The surface this binder covers is mainly a helical stretch near the C-terminus of the target, with a neighboring strand and loops along one edge. The target is bis(5'-nucleosyl)-tetraphosphatase [asymmetrical] from a Planctomycetota bacterium, possibly just one domain of it, and the binder is a 120-residue nanobody. Every structure and binding outcome here comes from computation, and nothing has been measured.

Target sequence: MPGVAVPVPPNRRPARGTPEDPIWGAGVIVWRPAAAGPEFLLLRNALHRTWGFAKGHMDREDDDLEQTALRELAEETGLRLRPTDLLPGFADVSSYRPGRRWKRVVLFLARLPDGAEILPSEEHDRFGWFGSEAALERLHHQELKRSLIRAVWRLGLESPAR

Starting nanobody: DVQLVESGGGLVQAGGSLGLSCAASGTSISDGTVGWYRQAPGKQREMVATSVRADLLLYADSAKGRFTISRDNAKNTVYLQMNSLKPEDTAVYYCNYFIPGDGVGNDDYWGQGTQVTVSS

Modelled complex:
Amino acid sequence: MPGVAVPVPPNRRPARGTPEDPIWGAGVIVWRPAAAGPEFLLLRNALHRTWGFAKGHMDREDDDLEQTALRELAEETGLRLRPTDLLPGFADVSSYRPGRRWKRVVLFLARLPDGAEILPSEEHDRFGWFGSEAALERLHHQELKRSLIRAVWRLGLESPAR
Amino acid sequence: DVQLVESGGGLVQAGGSLGLSCAASGTSISDGTVGWYRQAPGKQREMVATSVRADLLLYADSAKGRFTISRDNAKNTVYLQMNSLKPEDTAVYYCNYFIPGDGVGNDDYWGQGTQVTVSS
């Protein structure tokens, strides 16, 4: 679906963490083809013991949220993707308040490049490749489950037998 | 102006069956993703079954082989047939709808829920 606009955060100094001025972040849902359908990369946070996607907060040096997502992906998994590796027209946006501050996270979608290996950072004590149902089971937060379902929906458009 | 109304909950003996319905208004479910979630007291809301599209269904491990999600796009209604019910299935069941291709914001719609109680 072309034309989904990637949100652009305000040109502001530190975010206040309110619904109107949230802390921005970005990440990438990485998938690979498998015999029973797509498999998704999940990482388990070593501290919180929760499964999620590679994502993190926007840094000052990031030009946009795509760069945030790609930087966080490389830091957390060793995968070095280019903006052209991100699926055009897919940008899943979630807003939530995990503590006292509102966050807004944009998740992009990318296929694992042939031959690429995952080298997780120390922030994550486990990773794995999970089919759609197994990934939904492992994802703790409803917002992440919704992001995965949107990815599954989008990938299903490319599989007419499905 | 989107509304989802669940019905069909109630009290049922373990091993029994129950069918839930969710009638949607204010939107067409044919363009979107519909699903069933449940929440037991003191627990987090969890996905039970999702119809990502009419021909693409996902189930939680706890539901596989026992529950069936289906939809009737002409009636704008989604169903959950629950068989072989266990006391652990006791929960409030919620219908959920969203347009997956939008990719913007938290624009899910939820019903008010219907109680399912499975007695030993």

Numbering runs sequentially along each chain and follows no antibody scheme. In the starting model, CDR2 lies across the target's Leu136, Ile149 and Trp153, while CDR3 covers the stretch from Arg146 to Trp153 and reaches the strand at Val93. The framework also takes part, near the target's Glu133 and Gln142. Each design makes replacements in the baseline, the best binder so far, and is compared with it.

## Design 1: position 50

Change: Thr50Arg. Predicted effect on the binder's hold on the target: far looser. The CDR2 threonine rests against the target's Ile149, and with arginine no reliable binding arrangement emerges. A long, charged side chain is probably hard to accommodate against this hydrophobic spot. Thr50 stays.

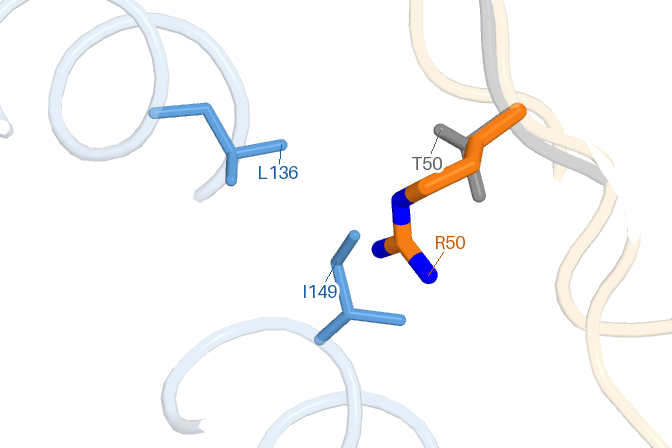
Thr50Arg laid onto the earlier pose near Leu136 and Ile149, with the old side chain gray, the new one orange and target residues blue. The close-ups each come from a single predicted structure, whose polar contacts are dashed; only those that persist from model to model count as bonds in the text.

## Design 2: position 101

For the binder carrying Gly101Ser, the predicted association with the target is favored over the baseline. In CDR3, glycine only grazes the target's Met1, Val4 and Trp153, whereas serine settles against Trp153. The small side chain may add useful contact while making the loop less floppy. This design becomes the baseline.

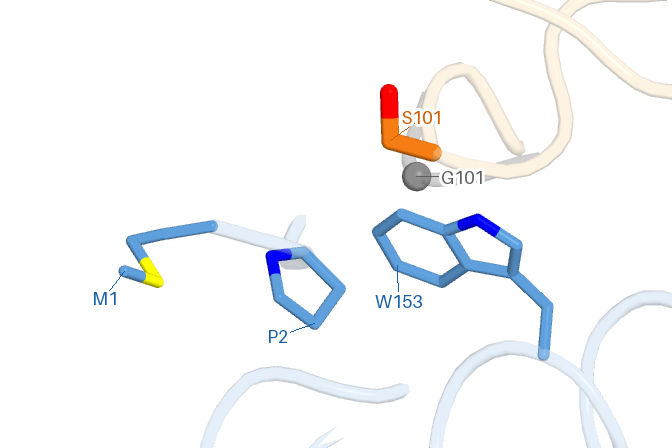
Gly101Ser with the target's Met1, Pro2 and Trp153.

## Design 3: position 59

Here's my read on Tyr59Gln: probably a large loss in predicted affinity. This CDR2 residue hydrogen-bonds to the target's Glu133 through its backbone, which glutamine could also do, yet the variant has no dependable docked structure. The contact does not explain the loss, though the ring may support the nanobody's own fold. Tyr59 stays.

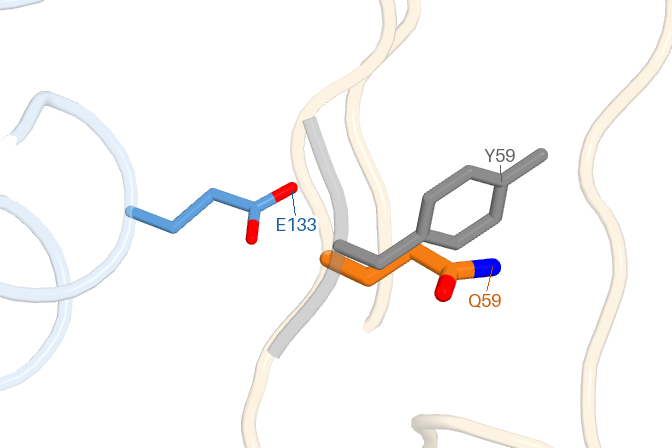
Tyr59Gln with the target's Glu133.

## Design 4: position 55

Change: Asp55Ile. Expected effect on the binder's grip: far looser. Asp55 in CDR2 has no consistent partner on the target, but with isoleucine the binder can no longer be placed with confidence. No lost contact accounts for this. Aspartate often stabilizes turns that suit a β-branched residue poorly, so loop shape is a possible cause. The baseline stands.

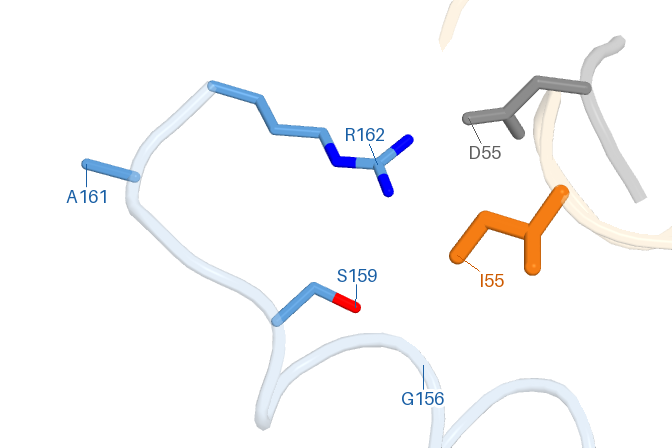
Asp55Ile with the target's Gly156, Ser159, Ala161 and Arg162.

## Design 5: position 58

With Leu58Phe, the modelled association is disfavored relative to the baseline. The CDR2 leucine lies against the target's Ser132, Glu133 and Leu136, and phenylalanine keeps these while reaching Val152.

The binder also moves. Its Asp31 backbone gains a hydrogen bond to the target's Trp153, and its Tyr37 trades packing against Gln142 for Arg146. Meanwhile, binder Val52 leaves Ile149 and binder Tyr59 loses its bond to Glu133. In this setting, the ring's added reach apparently fails to pay for the rearrangement. Leu58 stays.

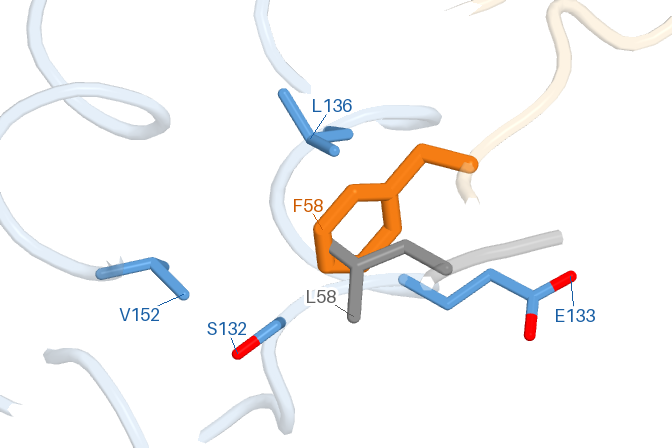
Leu58Phe with the target's Ser132, Glu133, Leu136 and Val152.

## Design 6: positions 100 and 102

My read on Pro100Asp + Asp102Trp: probably a large drop in computed affinity. In the baseline's CDR3, Pro100 sits against the target's Trp153 and the Asp102 backbone bonds to Arg150. The variant yields no trustworthy complex. Either a charge against the tryptophan or a bulky ring in the loop could be responsible, and this design cannot separate them. Neither is kept.

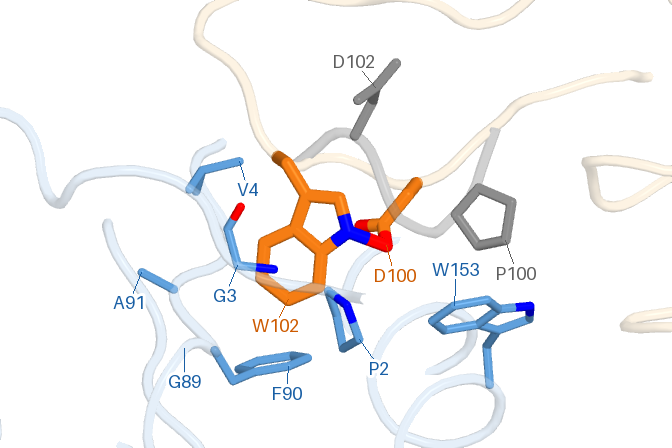
Pro100Asp + Asp102Trp laid onto the earlier pose, with target residues including Val4, Phe90, Ala91 and Trp153.

## Design 7: position 100

Change: Pro100Leu. Predicted effect on the binder's hold: far looser. Leucine is nonpolar and could in principle take over proline's contact with the target's Trp153, but no convincing binding mode appears. This suggests that proline's compact ring, or its restraint on the CDR3 backbone, matters beyond hydrophobicity. Pro100 stays.

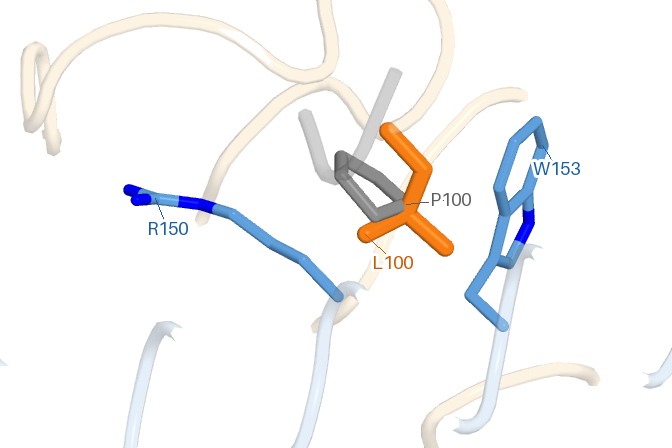
Pro100Leu with the target's Arg150 and Trp153.

## Design 8: positions 56 and 98

For the binder carrying Leu56Lys + Phe98Met, the predicted association is strongly favored over the baseline. In CDR2, Leu56 leans on the target's Val152, while lysine only brushes Val152 and Ser132. In CDR3, Phe98 meets the target's Arg146, Ile149 and Arg150, and methionine keeps Arg146 and Ile149.

The binder reseats itself, gaining hydrogen bonds from its Asp31 backbone to Trp153, its Tyr37 to Arg146 and its Met47 backbone to Gln142. It gives up the packing of Tyr37 against Gln142, Val52 against Ile149 and Ser101 against Trp153. A flexible methionine or a more water-friendly lysine might allow this fit, but the credit belongs to the pair. Both enter the baseline.

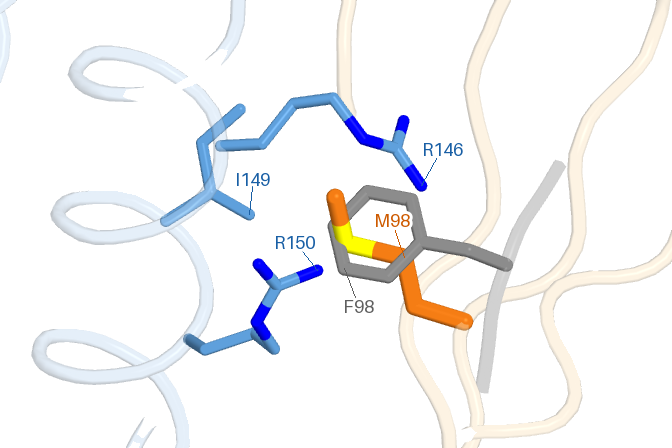
Phe98Met with the target's Arg146, Ile149 and Arg150.

## Design 9: positions 98 and 102

Here's my read on Met98Leu + Asp102Glu: probably a loss in predicted affinity. Leucine keeps methionine's contact with the target's Ile149 but exchanges Arg146 for Arg150. Asp102 rests on the target's Val4, whereas glutamate only skims Val4 and Gly89. The binder's Met47 also comes away from Leu136. A branched side chain may fit less well at 98, although the paired change leaves that uncertain. Both are dropped.

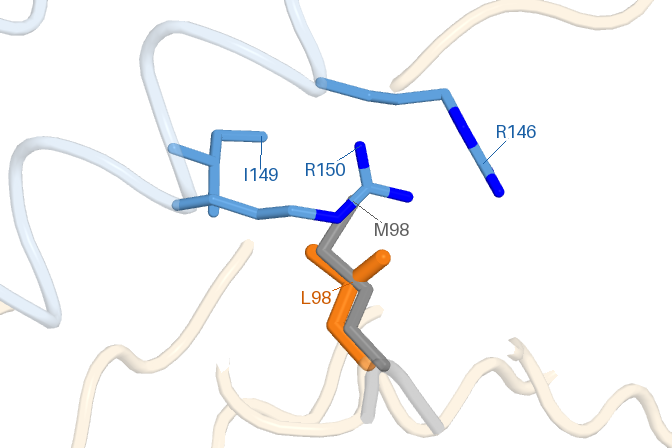
Met98Leu with the target's Arg146, Ile149 and Arg150.

## Design 10: positions 101 and 102

Change: Ser101Gly + Asp102Glu. Computed effect on the binder's hold: neither tighter nor looser. Ser101 has no regular target contact in this baseline, and glycine just grazes Trp153. Glu102 leaves the target's Val4 to form a salt bridge with Arg154.

The new charge pair brings no net gain, perhaps because it is exposed or because losing serine offsets it. That Glu102 is tolerated here points toward Leu98 as the trouble in design 9, without proving it. The baseline stands.

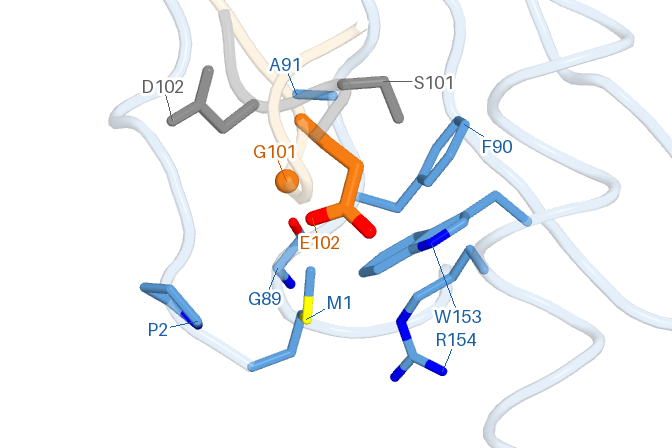
Ser101Gly + Asp102Glu with target residues including Gly89, Trp153 and Arg154.

## Design 11: positions 31 and 52

With Asp31Met + Val52Ser, the expected association is strongly disfavored relative to the baseline. Asp31 in CDR1 offers a backbone hydrogen bond to the target's Trp153, and Val52 in CDR2 covers Val152 and Trp153. After the replacements, the binder has no credible placement. Serine would cover that hydrophobic patch poorly, but Met31 may share the blame. Neither is kept.

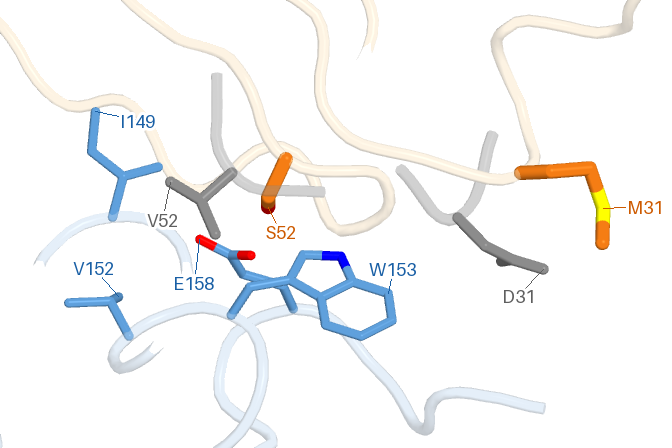
Asp31Met + Val52Ser with the target's Ile149, Val152, Trp153 and Glu158.

## Design 12: positions 58 and 104

My read on Leu58Phe + Val104Thr: probably no real difference in predicted affinity. Phenylalanine extends leucine's contact with the target's Ser132 and Glu133 to Leu136, Ile149 and Val152. Neither side chain at CDR3 position 104 engages the target consistently.

The binder's Lys56 gains a salt bridge to Glu133, and the backbones of its Ile99 and Ser101 bond to Arg150 and Ala91 respectively, while its Asp61 loses packing against Glu137. As in design 5, the wider reach of Phe58 brings no benefit, and whether it costs anything seems to depend on the surrounding sequence. The baseline is unchanged.

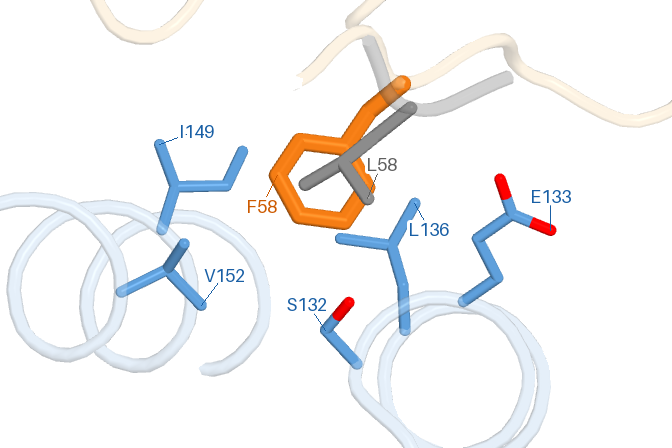
Leu58Phe with the target's Ser132, Glu133, Leu136, Ile149 and Val152.

## Design 13: position 32

Change: Gly32Arg. Predicted effect on the binder's grip: tighter. The CDR1 glycine hardly reaches the target's Trp153, while arginine lies against it. Arginine's long chain and flat, charged tip both suit an aromatic face.

The binder's Thr33 and Met98 also close in on Trp153, and Met98 adds Arg150. Fuller coverage of the tryptophan plausibly outweighs what is lost: the hydrogen bonds from binder Asp31 to Trp153 and Tyr37 to Arg146, and Leu58's packing against Glu133. Arg32 joins the baseline.

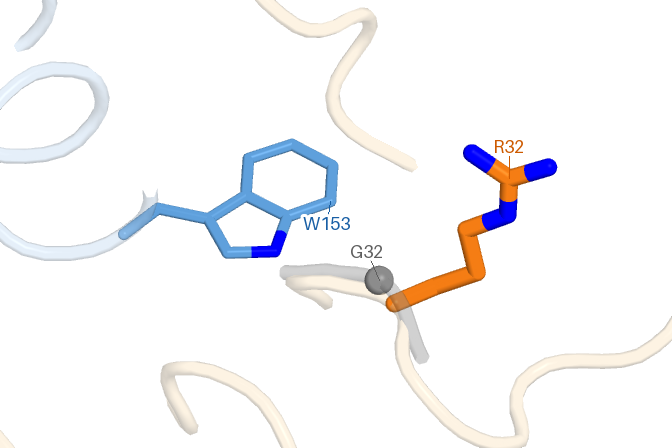
Gly32Arg with the target's Trp153.

## Design 14: positions 58 and 99

For the binder carrying Leu58Gln + Ile99Val, the modelled association falls far below the baseline. Leu58 now sits only lightly against the target's Ser132, Glu133, Leu136 and Ile149. Glutamine hydrogen-bonds to Ser132 and presses on Leu136, and in CDR3, Val99 preserves isoleucine's backbone bond to Arg150.

These contacts do not explain so large a loss. A polar amide beside hydrophobic residues could be costly, as could weaker support for CDR3 from the smaller valine. Both are dropped.

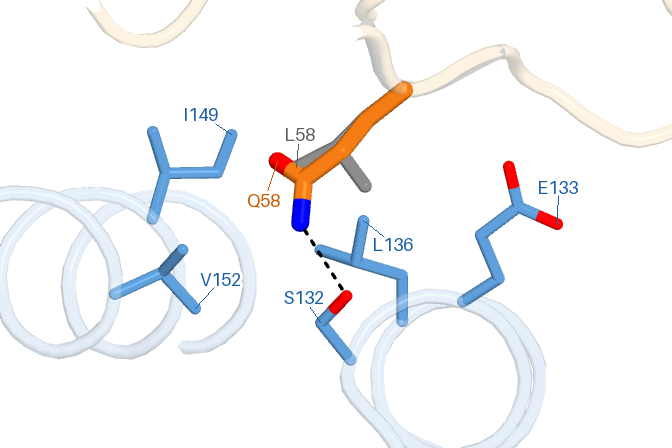
Leu58Gln with the target's Ser132, Glu133, Leu136, Ile149 and Val152.

## Design 15: position 104

Here's my read on Val104Ala: probably no real change in computed affinity. The binder's valine makes only glancing contact with the target's Val93, and alanine has no lasting contact. A backbone hydrogen bond appears between binder Ser101 and target Ala91. The side chain at 104 seems to contribute little, and the baseline keeps valine.

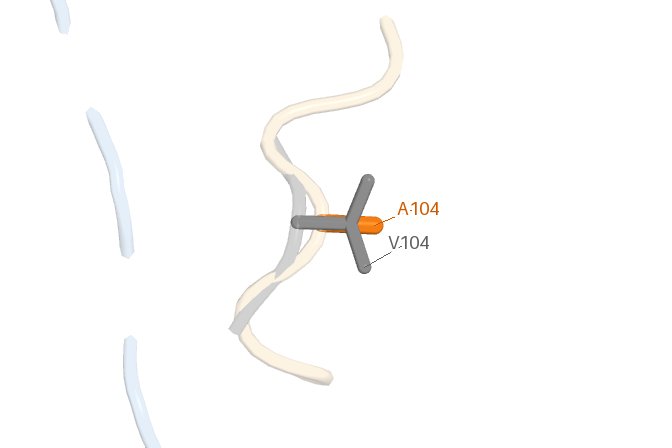
Val104Ala, with no target residue close enough to be drawn.

## Design 16: position 100

Change: Pro100Ile. Expected effect on the binder's hold: looser. Isoleucine contacts the target's Trp153 as proline does, but the binder's Arg32 and Thr33 come off that ring and its Tyr37 loses packing against Arg146. New contacts from binder Asp31 to Trp153, Lys56 to Val152 and Leu58 to Glu133 evidently do not compensate. As with leucine, the likely problem is losing the shape that proline imposes. Pro100 stays.

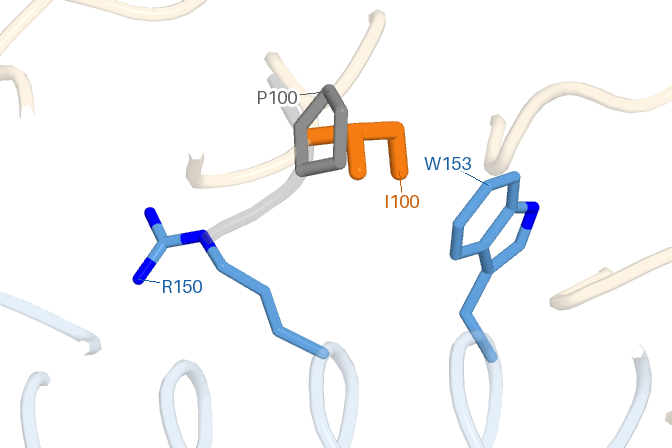
Pro100Ile with the target's Arg150 and Trp153.

## Design 17: positions 102 and 105

With Asp102Gly + Gly105Glu, the predicted association is on par with the baseline. Position 102 stays marginal, with aspartate skimming the target's Ala5 and Ala91, and glycine skimming Val4, Gly89 and Ala91. Gly105 just reaches the target's Val93. Glutamate lies along Val93 and Ser94, hydrogen-bonds to the backbone and side chain of Ser95, and forms a salt bridge with the target's Arg104.

The cost of stripping water from these polar groups, or a looser loop with Gly102, may cancel the added bonds. Neither replacement is carried forward.

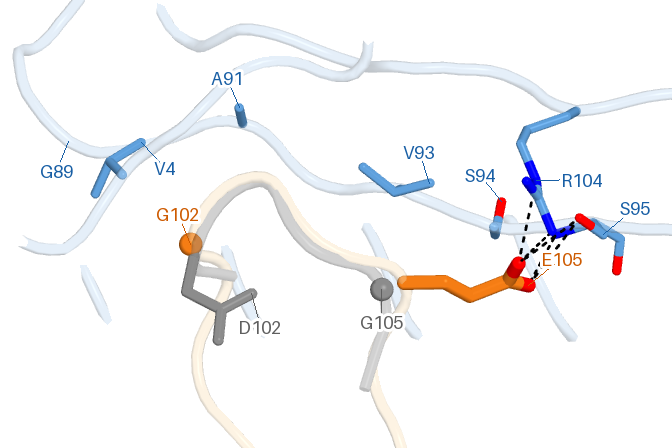
Asp102Gly + Gly105Glu with target residues including Ala91, Val93, Ser94, Ser95 and Arg104.

## What this target asks of a binder

The best binder is design 13, which carries Gly32Arg + Leu56Lys + Phe98Met + Gly101Ser. It is predicted to bind far better than the starting nanobody, with a confidently modelled interface.

Final sequence: DVQLVESGGGLVQAGGSLGLSCAASGTSISDRTVGWYRQAPGKQREMVATSVRADKLLYADSAKGRFTISRDNAKNTVYLQMNSLKPEDTAVYYCNYMIPSDGVGNDDYWGQGTQVTVSS

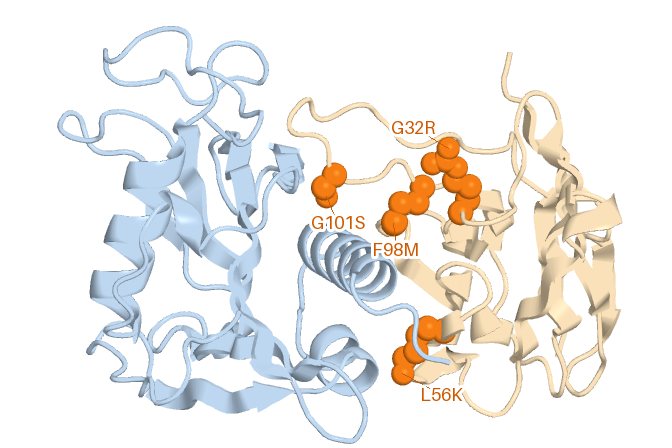
The whole final complex, with the target pale blue, the binder pale orange and the side chains that differ from the start as orange spheres.

The predictions favor surrounding the target's Trp153, which the binder does with Arg32, Thr33, Val52, Arg53, Met98 and Pro100. Arginine at 32 and proline at 100 have direct support from single replacements. Beside this cluster, the models favor compact, uncharged residues, with binder Thr50 against Ile149 and Val52 against Val152. Flexible Met98 spans the target's helix from Arg146 to Trp153, though its benefit appears only together with Lys56.

Around that core, the binder's Asp108 and Ile99 backbone engage Arg150, its Tyr37 and Trp110 flank Arg146, its Met47 covers Leu136, and its Lys64 pairs with Glu133. Small, polar Ser101 ends up hydrogen-bonded to the target's Asp92, next to a backbone bond from binder Gly103 to Ala91.

The predictions argue against arginine at binder position 50 and against replacing Pro100. They also favor keeping Asp55 and Tyr59, whose importance their contacts do not reveal. Serine at 52, glutamine at 58 and leucine at 98 are suspect, but each is seen only in a pair. Extra bulk at 58 and new salt bridges from 102 or 105 bring no predicted gain in the combinations tried, so the models favor a close fit around Trp153 and Ile149 over more contacts at the rim.